# Side-chain replacements in a minibinder against a Sphingosinicella NTF2 family protein

The starting design was a 93-residue helical minibinder, set against a nuclear transport factor 2 (NTF2) family protein from Sphingosinicella. All structures and binding effects here were computed, and none was measured.

Target sequence: MSDERDDLQAVERAFWFGDAEHYRACLTPGCLMVFPGMGIVGRKQLIAGIEAGPRWSAVSFQDWRRDDPQEGVAIVAYRATATRAGMDAPYRALCGSVHVRDGGRWRLAFHQQSIEG

Starting binder: NRRETERRLRELLIRLKALLFRFLRDGLSDEEYREVEDIYREYERLAPRSGDDEDIAALEFVIRQILAFLLGNRDGDISDRERQEFLAFVFAI

A model of the two together, with the target as the first chain:
């Protein structure tokens, strides 16, 4: 098993599947996400949306890259392929996230998706 | 009264998200679009009370995005690109 630094794929996947309690626990207080067309979305908007329904059924990551510009800060970039029950075509996006270490765990500080296709 | 407004907005969002997922699978019937319109009217009655409450404002933001998407699709006002951009947001929420 790799050290805790290699667990960031698992940490990232938990946000794709996670419910509102996961987001409350694991987002930084100032977390921002950026979506084309929707603009800049903050912690409270994300949690409100997630509380109202189901999440992704499956996700896989390709082309995973990680850079830690300083201790306790990790930038990850990857290609995501995700599916949801009832939808025929998979969702594909290039993604970037910034994680910060706080109290012995990673918290998500930033996330952006760019749709492929 | 803010707690009651927040509770009502959460209920509307749950109903609206269910309609969104039905739309994504099969589209909506005329009756289902009437339900979207009913949600919109109730939302409009509640929305003037949002003021500085961040929890209420967050619910209103999500509700507005889904309403705009569903009603825009009914009226033919959504391009293919706008649909894909909205889907990225939907699957983040």
């Amino acid at each position: 098993m790799s050290d805790e630094r290699d667990d960031l794929q698992a940490v990232e996947r938990a946000f794709w599947f996670g419910d509102a309690e996961h987001y409350r626990a694991c987002l930084t207080p100032g977390c921002l996400m950026v979506f084309p067309g929707m603009g800049i979305v903050g912690r409270k908007q994300l949690i409100a949306g997630i509380e109202a329904g189901p999440r992704w059924s499956a996700v896989s990551f390709q082309d995973w890259r990680r850079d830690d510009p300083q201790e306790g800060v990790a930038i990850v970039a990857y290609r995501a392929t995700a599916t949801r029950a009832g939808m025929d075509a998979p969702y594909r996006a290039l993604c970037g996230s910034v994680h910060v270490r706080d109290g012995g765990r990673w918290r998500l500080a930033f996330h952006q998706q760019s749709i492929e296709g | 009264n803010r707690r009651e407004t927040e509770r009502r907005l959460r209920e509307l969002l749950i109903r609206l998200k269910a309609l969104l997922f039905r739309f994504l699978r099969d589209g909506l019937s005329d009756e289902e679009y009437r339900e979207v319109e009913d949600i919109y009217r109730e939302y409009e009655r509640l929305a003037p009370r949002s003021g500085d409450d961040e929890d209420i404002a967050a619910l209103e933001f999500v509700i507005r995005q889904i309403l705009a998407f569903l009603l825009g699709n009914r009226d033919g006002d959504i391009s293919d690109r706008e649909r894909q951009e909205f889907l990225a947001f939907v699957f983040a929420i």

Binder helices 1 and 3 lay along the target's stretch from Lys44 to Pro54, while helix 4 ran past target Phe35, Met38 and Trp56. Each design was compared with the reference, meaning the best design up to that point.

## 1. Q65F

The predicted verdict on Q65F was an equivalent binder. Gln65, in binder helix 3, rested against target Met38, and phenylalanine did the same. An aromatic ring can suit methionine, but it found no new partner here, and glutamine stayed.

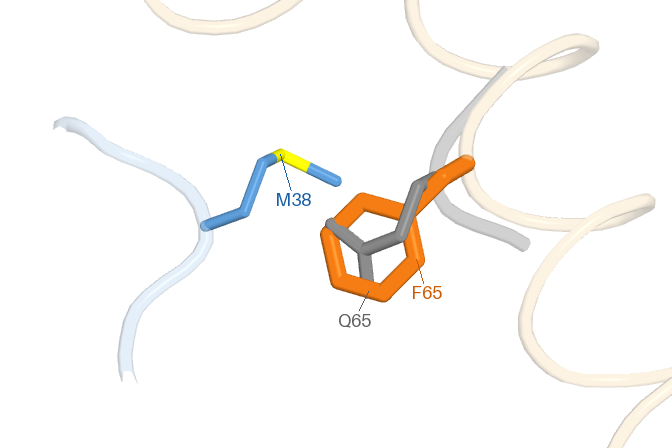
Q65F beside target Met38, with the old side chain gray, the new one orange and target residues blue. Here and below, any dashes link polar atoms that lie close in one sampled model; the description keeps to bonds found in a majority of the models.

## 2. F61L

F61L loosened the modelled grip on the target. Phe61, in binder helix 3, had leaned on target Val41 and Gln45. With leucine no reliable placement emerged, which suggests that the broad ring mattered beyond simply being hydrophobic. Phenylalanine was retained.

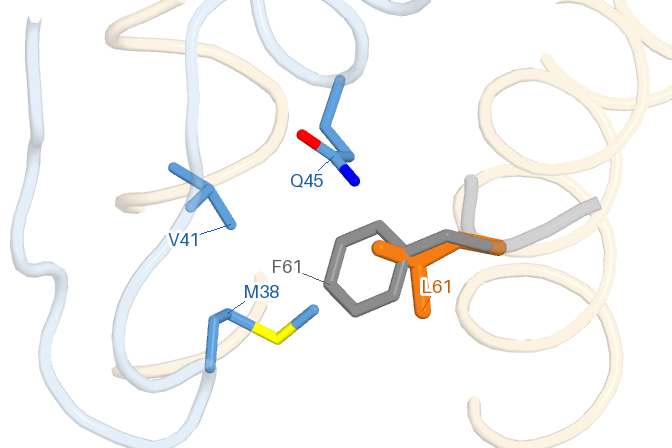
F61L with target Met38, Val41 and Gln45.

## 3. L13I

Applied to the reference, L13I was predicted to be binding-neutral. Leu13, in binder helix 1, only grazed target Ala48, and isoleucine grazed target Glu51 instead. One marginal contact replaced another, and leucine stayed.

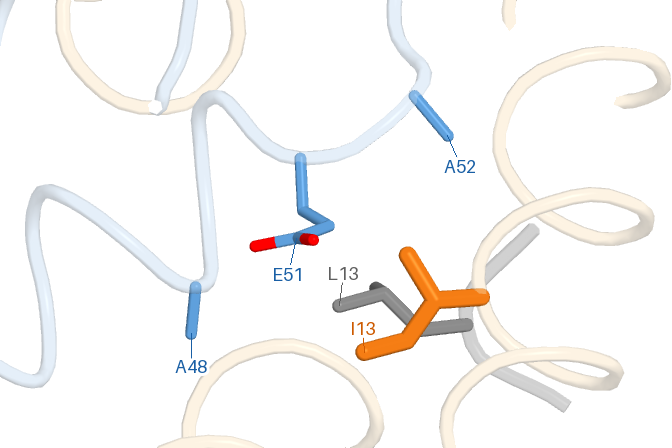
L13I near target Ala48, Glu51 and Ala52.

## 4. F91N

F91N was expected to leave the complex about as stable as before. Phe91, ending binder helix 4, touched target Trp56 and Arg84, and its backbone hydrogen-bonded to target Arg55. Asparagine touched target Trp56 and Tyr91, with backbone bonds to Trp56 and Arg84. The new bonds may have offset the missing ring, but the replacement was not adopted.

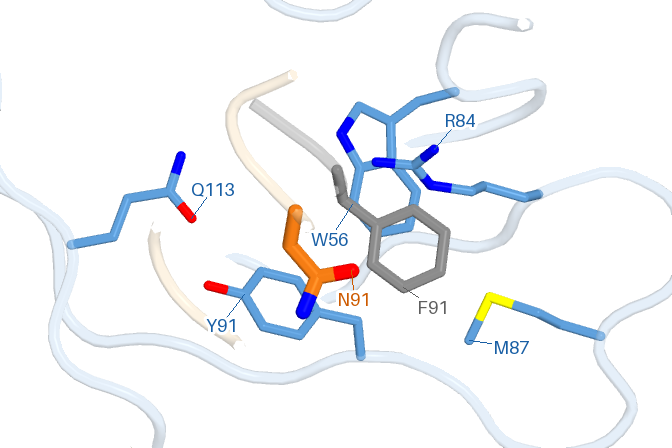
F91N among target Trp56, Arg84, Met87, Tyr91 and Gln113.

## 5. A58V

Relative to the reference, A58V was predicted to bind worse. Both side chains sat between binder helix 3 and target Lys44 and Gln45. With valine, though, binder Arg10 lost its salt bridge to target Glu51, and binder Lys17 and Val62 lost hold of target Gly49. The added bulk may have nudged the helices apart, outweighing gains elsewhere. Alanine remained.

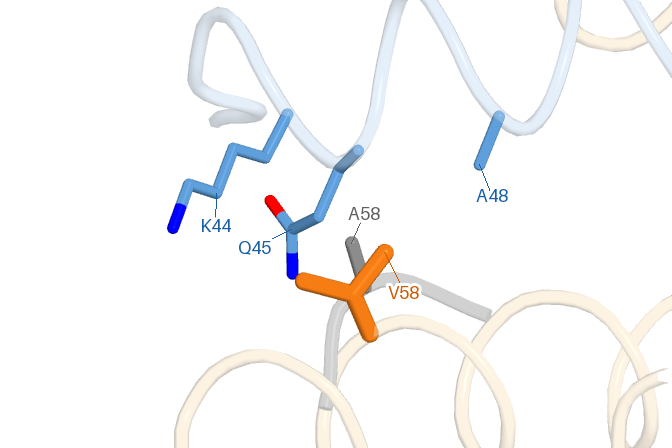
A58V against target Lys44, Gln45 and Ala48.

## 6. F91Y

For F91Y, the computed verdict was an improved binder. Tyrosine kept phenylalanine's contacts, added packing against target Pro54 and Arg55, and gained a backbone hydrogen bond to target Trp56. Binder Ala92 also bonded to target Gln113. A ring with a polar tip plausibly suits this mix of aromatic and charged neighbors. This design became the reference.

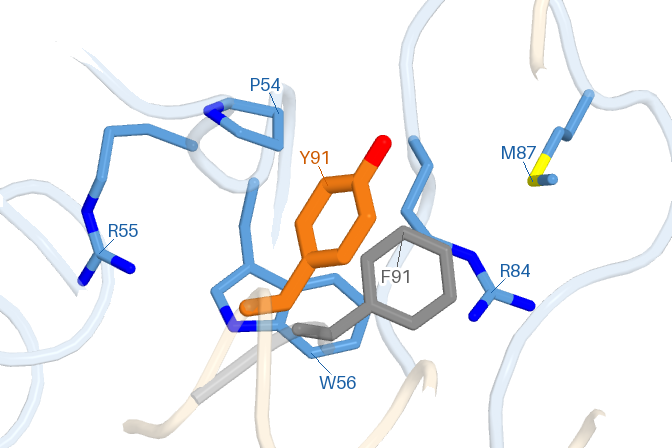
F91Y with target Pro54, Arg55, Trp56, Arg84 and Met87.

## 7. L13I

Tried on the tyrosine-bearing reference, L13I loosened the predicted grip. Either residue merely brushed target Ala48, so local contacts did not explain the result. Binder Lys17 lost its hydrogen bond to target Ala48, and binder Tyr91 its bond to target Trp56. A replacement's effect can evidently depend on its background. Leucine stayed.

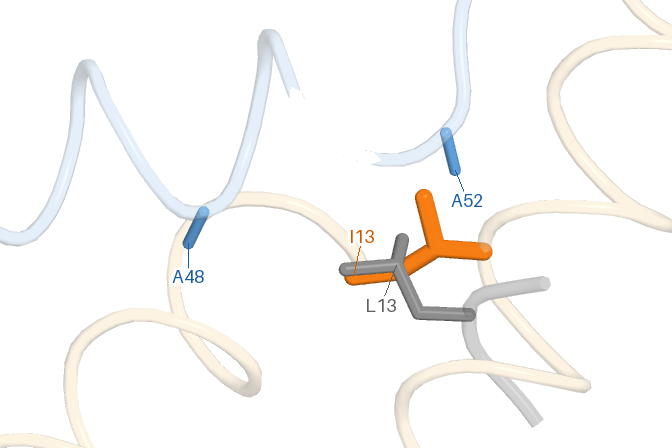
L13I beside target Ala48 and Ala52.

## 8. Y91E

Y91E strongly disfavored binding in the prediction. The binder's tyrosine had nestled among target Pro54, Arg55, Trp56 and Arg84, whereas the glutamate design could not be placed with confidence. Nearby arginines might seem to invite an acid, but neutral asparagine had been tolerated, so the charge may itself have been a liability. Tyrosine was kept.

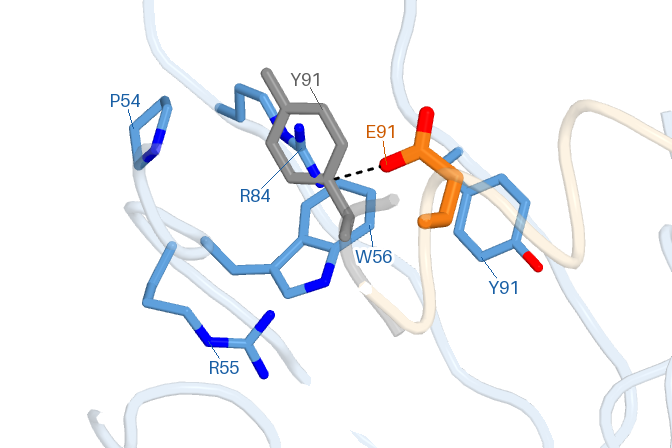
Y91E with target Pro54, Arg55, Trp56, Arg84 and Tyr91.

## 9. E85L

E85L was expected to weaken the complex. Glu85, in binder helix 4, lay against the target loop at Pro36 and Gly37. Leucine kept Pro36 but traded Gly37 for target Ile115, while binder Lys17 lost its bond to target Ala48. This loop may prefer a polar neighbor, and glutamate stayed.

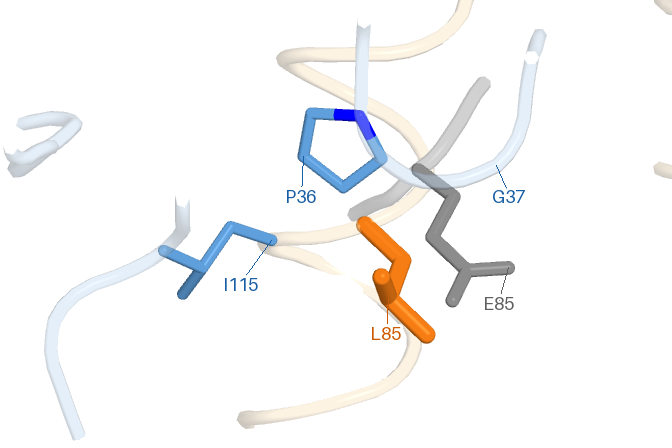
E85L near target Pro36, Gly37 and Ile115.

## 10. D55P

Compared with the reference, D55P was predicted to bind far worse. Asp55, in binder helix 3, had formed a salt bridge with target Lys44, while proline made no lasting target contact. Proline removes both the charge and a backbone amide hydrogen, so lost pairing and a disturbed helix could each have contributed. Aspartate was retained.

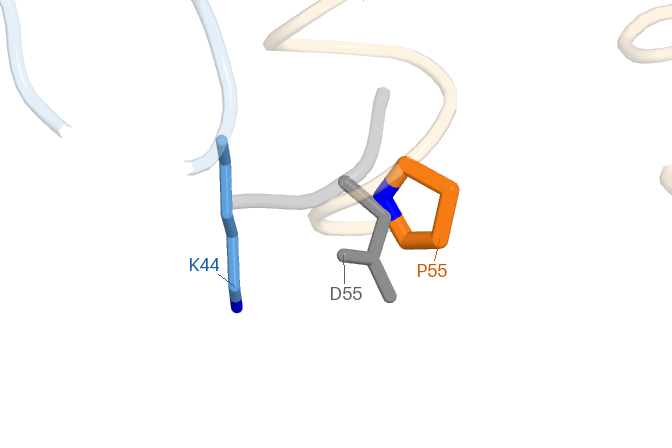
D55P beside target Lys44.

## 11. A58F

The predicted verdict on A58F was a severely impaired binder. Binder Ala58 had fitted against target Lys44 and Gln45, but phenylalanine left no dependable binding arrangement. Together with the milder setback from valine, this suggests room for only a small side chain. Alanine stayed.

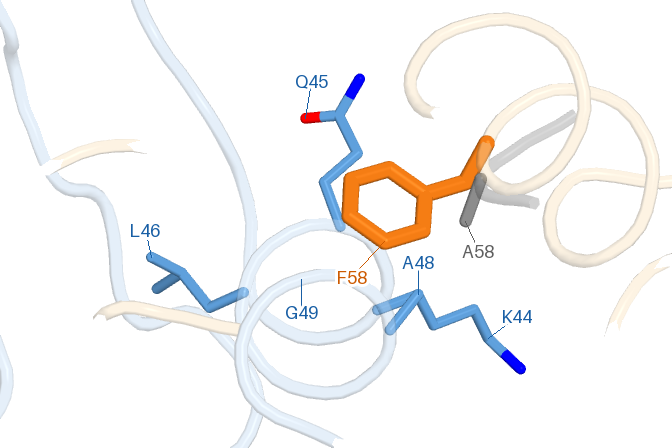
A58F laid onto the earlier design's pose, with target Lys44, Gln45, Leu46, Ala48 and Gly49.

## 12. A92G

A92G tightened the modelled grip. In the binder's tail, Ala92 had made backbone hydrogen bonds to target Trp56 and Gln113, and glycine kept only the former. Binder Tyr91 lost its bond to target Trp56, but binder Ile93 gained a backbone-to-backbone bond with target Trp16. Glycine's flexibility may have let the last residue settle better. This became the reference.

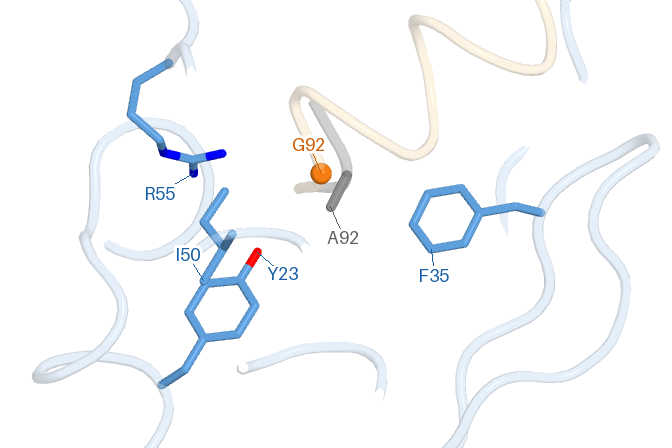
A92G among target Tyr23, Phe35, Ile50 and Arg55.

## 13. Y91L

Applied to that reference, Y91L was predicted to disfavor binding. Leucine touched the same target residues as tyrosine (Pro54, Arg55, Trp56 and Arg84) and kept the backbone bond to Arg55. The contacts alone did not explain the decline, though leucine lacks both the flat ring and the polar tip. Tyrosine remained.

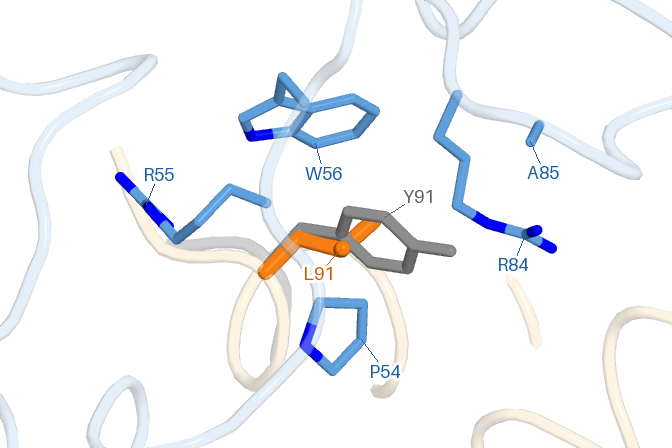
Y91L with target Pro54, Arg55, Trp56, Arg84 and Ala85.

## 14. I93M

I93M was expected to strengthen the complex. The binder's terminal isoleucine had nestled against target Phe15, Trp16, Tyr23, Met33 and His111. Methionine gave up packing with Tyr23 but reached target Glu12 and Leu108, keeping the backbone bonds to Trp16, Tyr23 and Arg55. Its longer, unbranched chain probably fitted this largely hydrophobic pocket better. Binder Tyr91 also regained its bond to target Trp56, and the design became the reference.

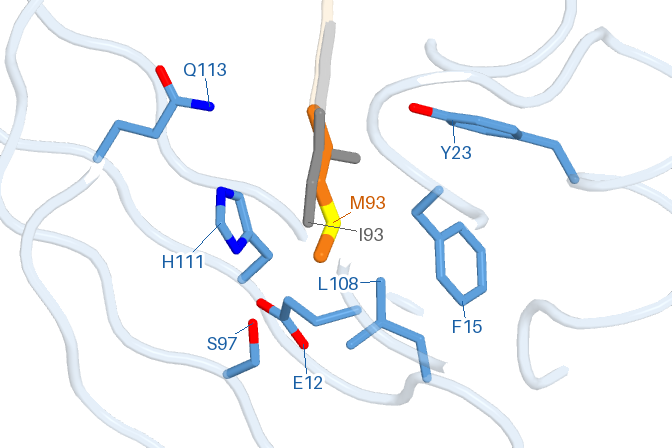
I93M among target Glu12, Phe15, Tyr23, Ser97, Leu108, His111 and Gln113.

## 15. D80Q

Relative to the reference, D80Q was predicted to bind about the same. Neither residue at this spot in binder helix 4 held a persistent target contact, which may be why removing the charge mattered little. Aspartate stayed.

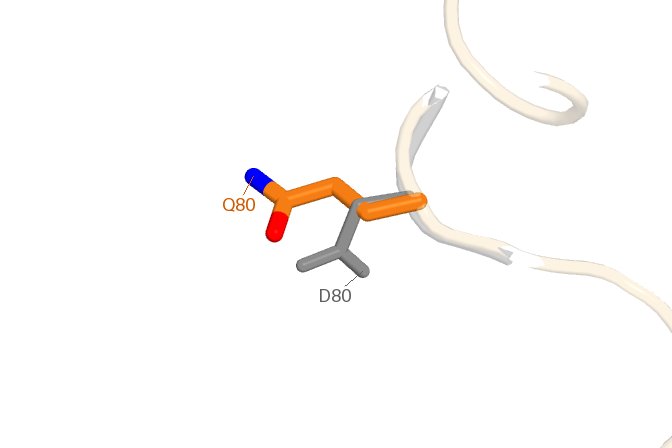
D80Q, with no target residue close enough to be drawn.

## 16. I14R

The computed verdict on I14R was an equivalent binder. Ile14, in binder helix 1, had touched target Ala52 at the start but no longer engaged the target steadily, and neither did arginine. Binder Lys17 lost hydrogen bonds to target Ala48 and Gly49 while other packing appeared, with no clear net effect. Isoleucine was kept.

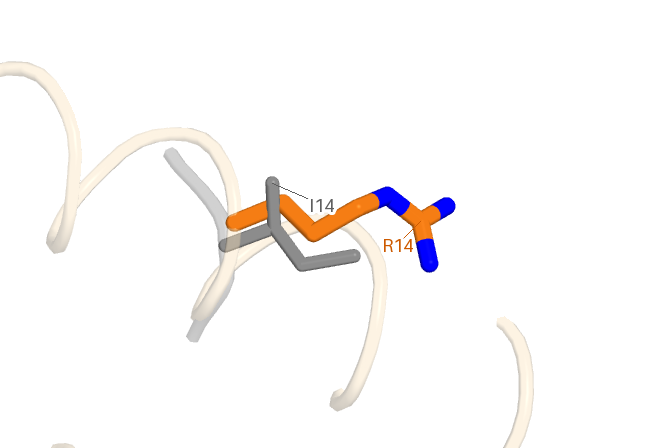
I14R, with no target residue near enough to be drawn.

## What this target wants

The best design was design 14, carrying F91Y+A92G+I93M. It was predicted to bind far better than the start, with a confidently modelled interface.

Final binder: NRRETERRLRELLIRLKALLFRFLRDGLSDEEYREVEDIYREYERLAPRSGDDEDIAALEFVIRQILAFLLGNRDGDISDRERQEFLAFVYGM

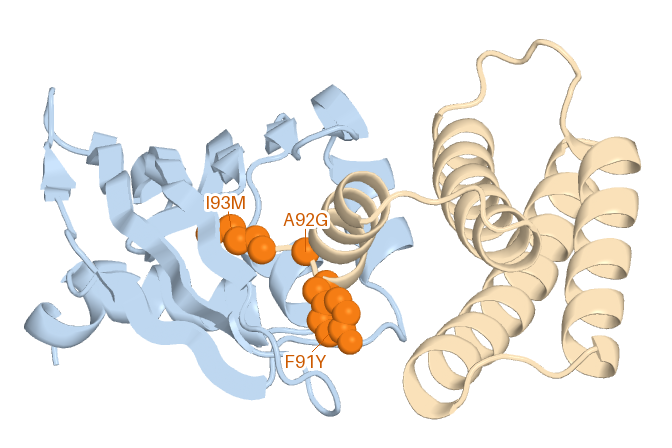
The final complex, with the target pale blue, the binder pale orange and side chains that differ from the start as orange spheres.

The predictions favored a binder ending in tyrosine at 91, against target Pro54, Arg55, Trp56 and Arg84; flexible glycine at 92; and long, hydrophobic methionine at 93, in the pocket around target Phe15, Trp16 and Leu108. In helix 3 they favored aspartate at 55 for target Lys44, small alanine at 58 and aromatic phenylalanine at 61. Binder Lys17, Phe21, Val62 and Phe89 also contacted the target, though they were never varied.

Binder positions 14, 65 and 80 tolerated the replacements tried. The predictions argued most strongly against proline at 55, a large ring at 58 and glutamate at 91. They also went against valine at 58, leucine at 61, 85 or 91 and, once tyrosine occupied 91, isoleucine at 13.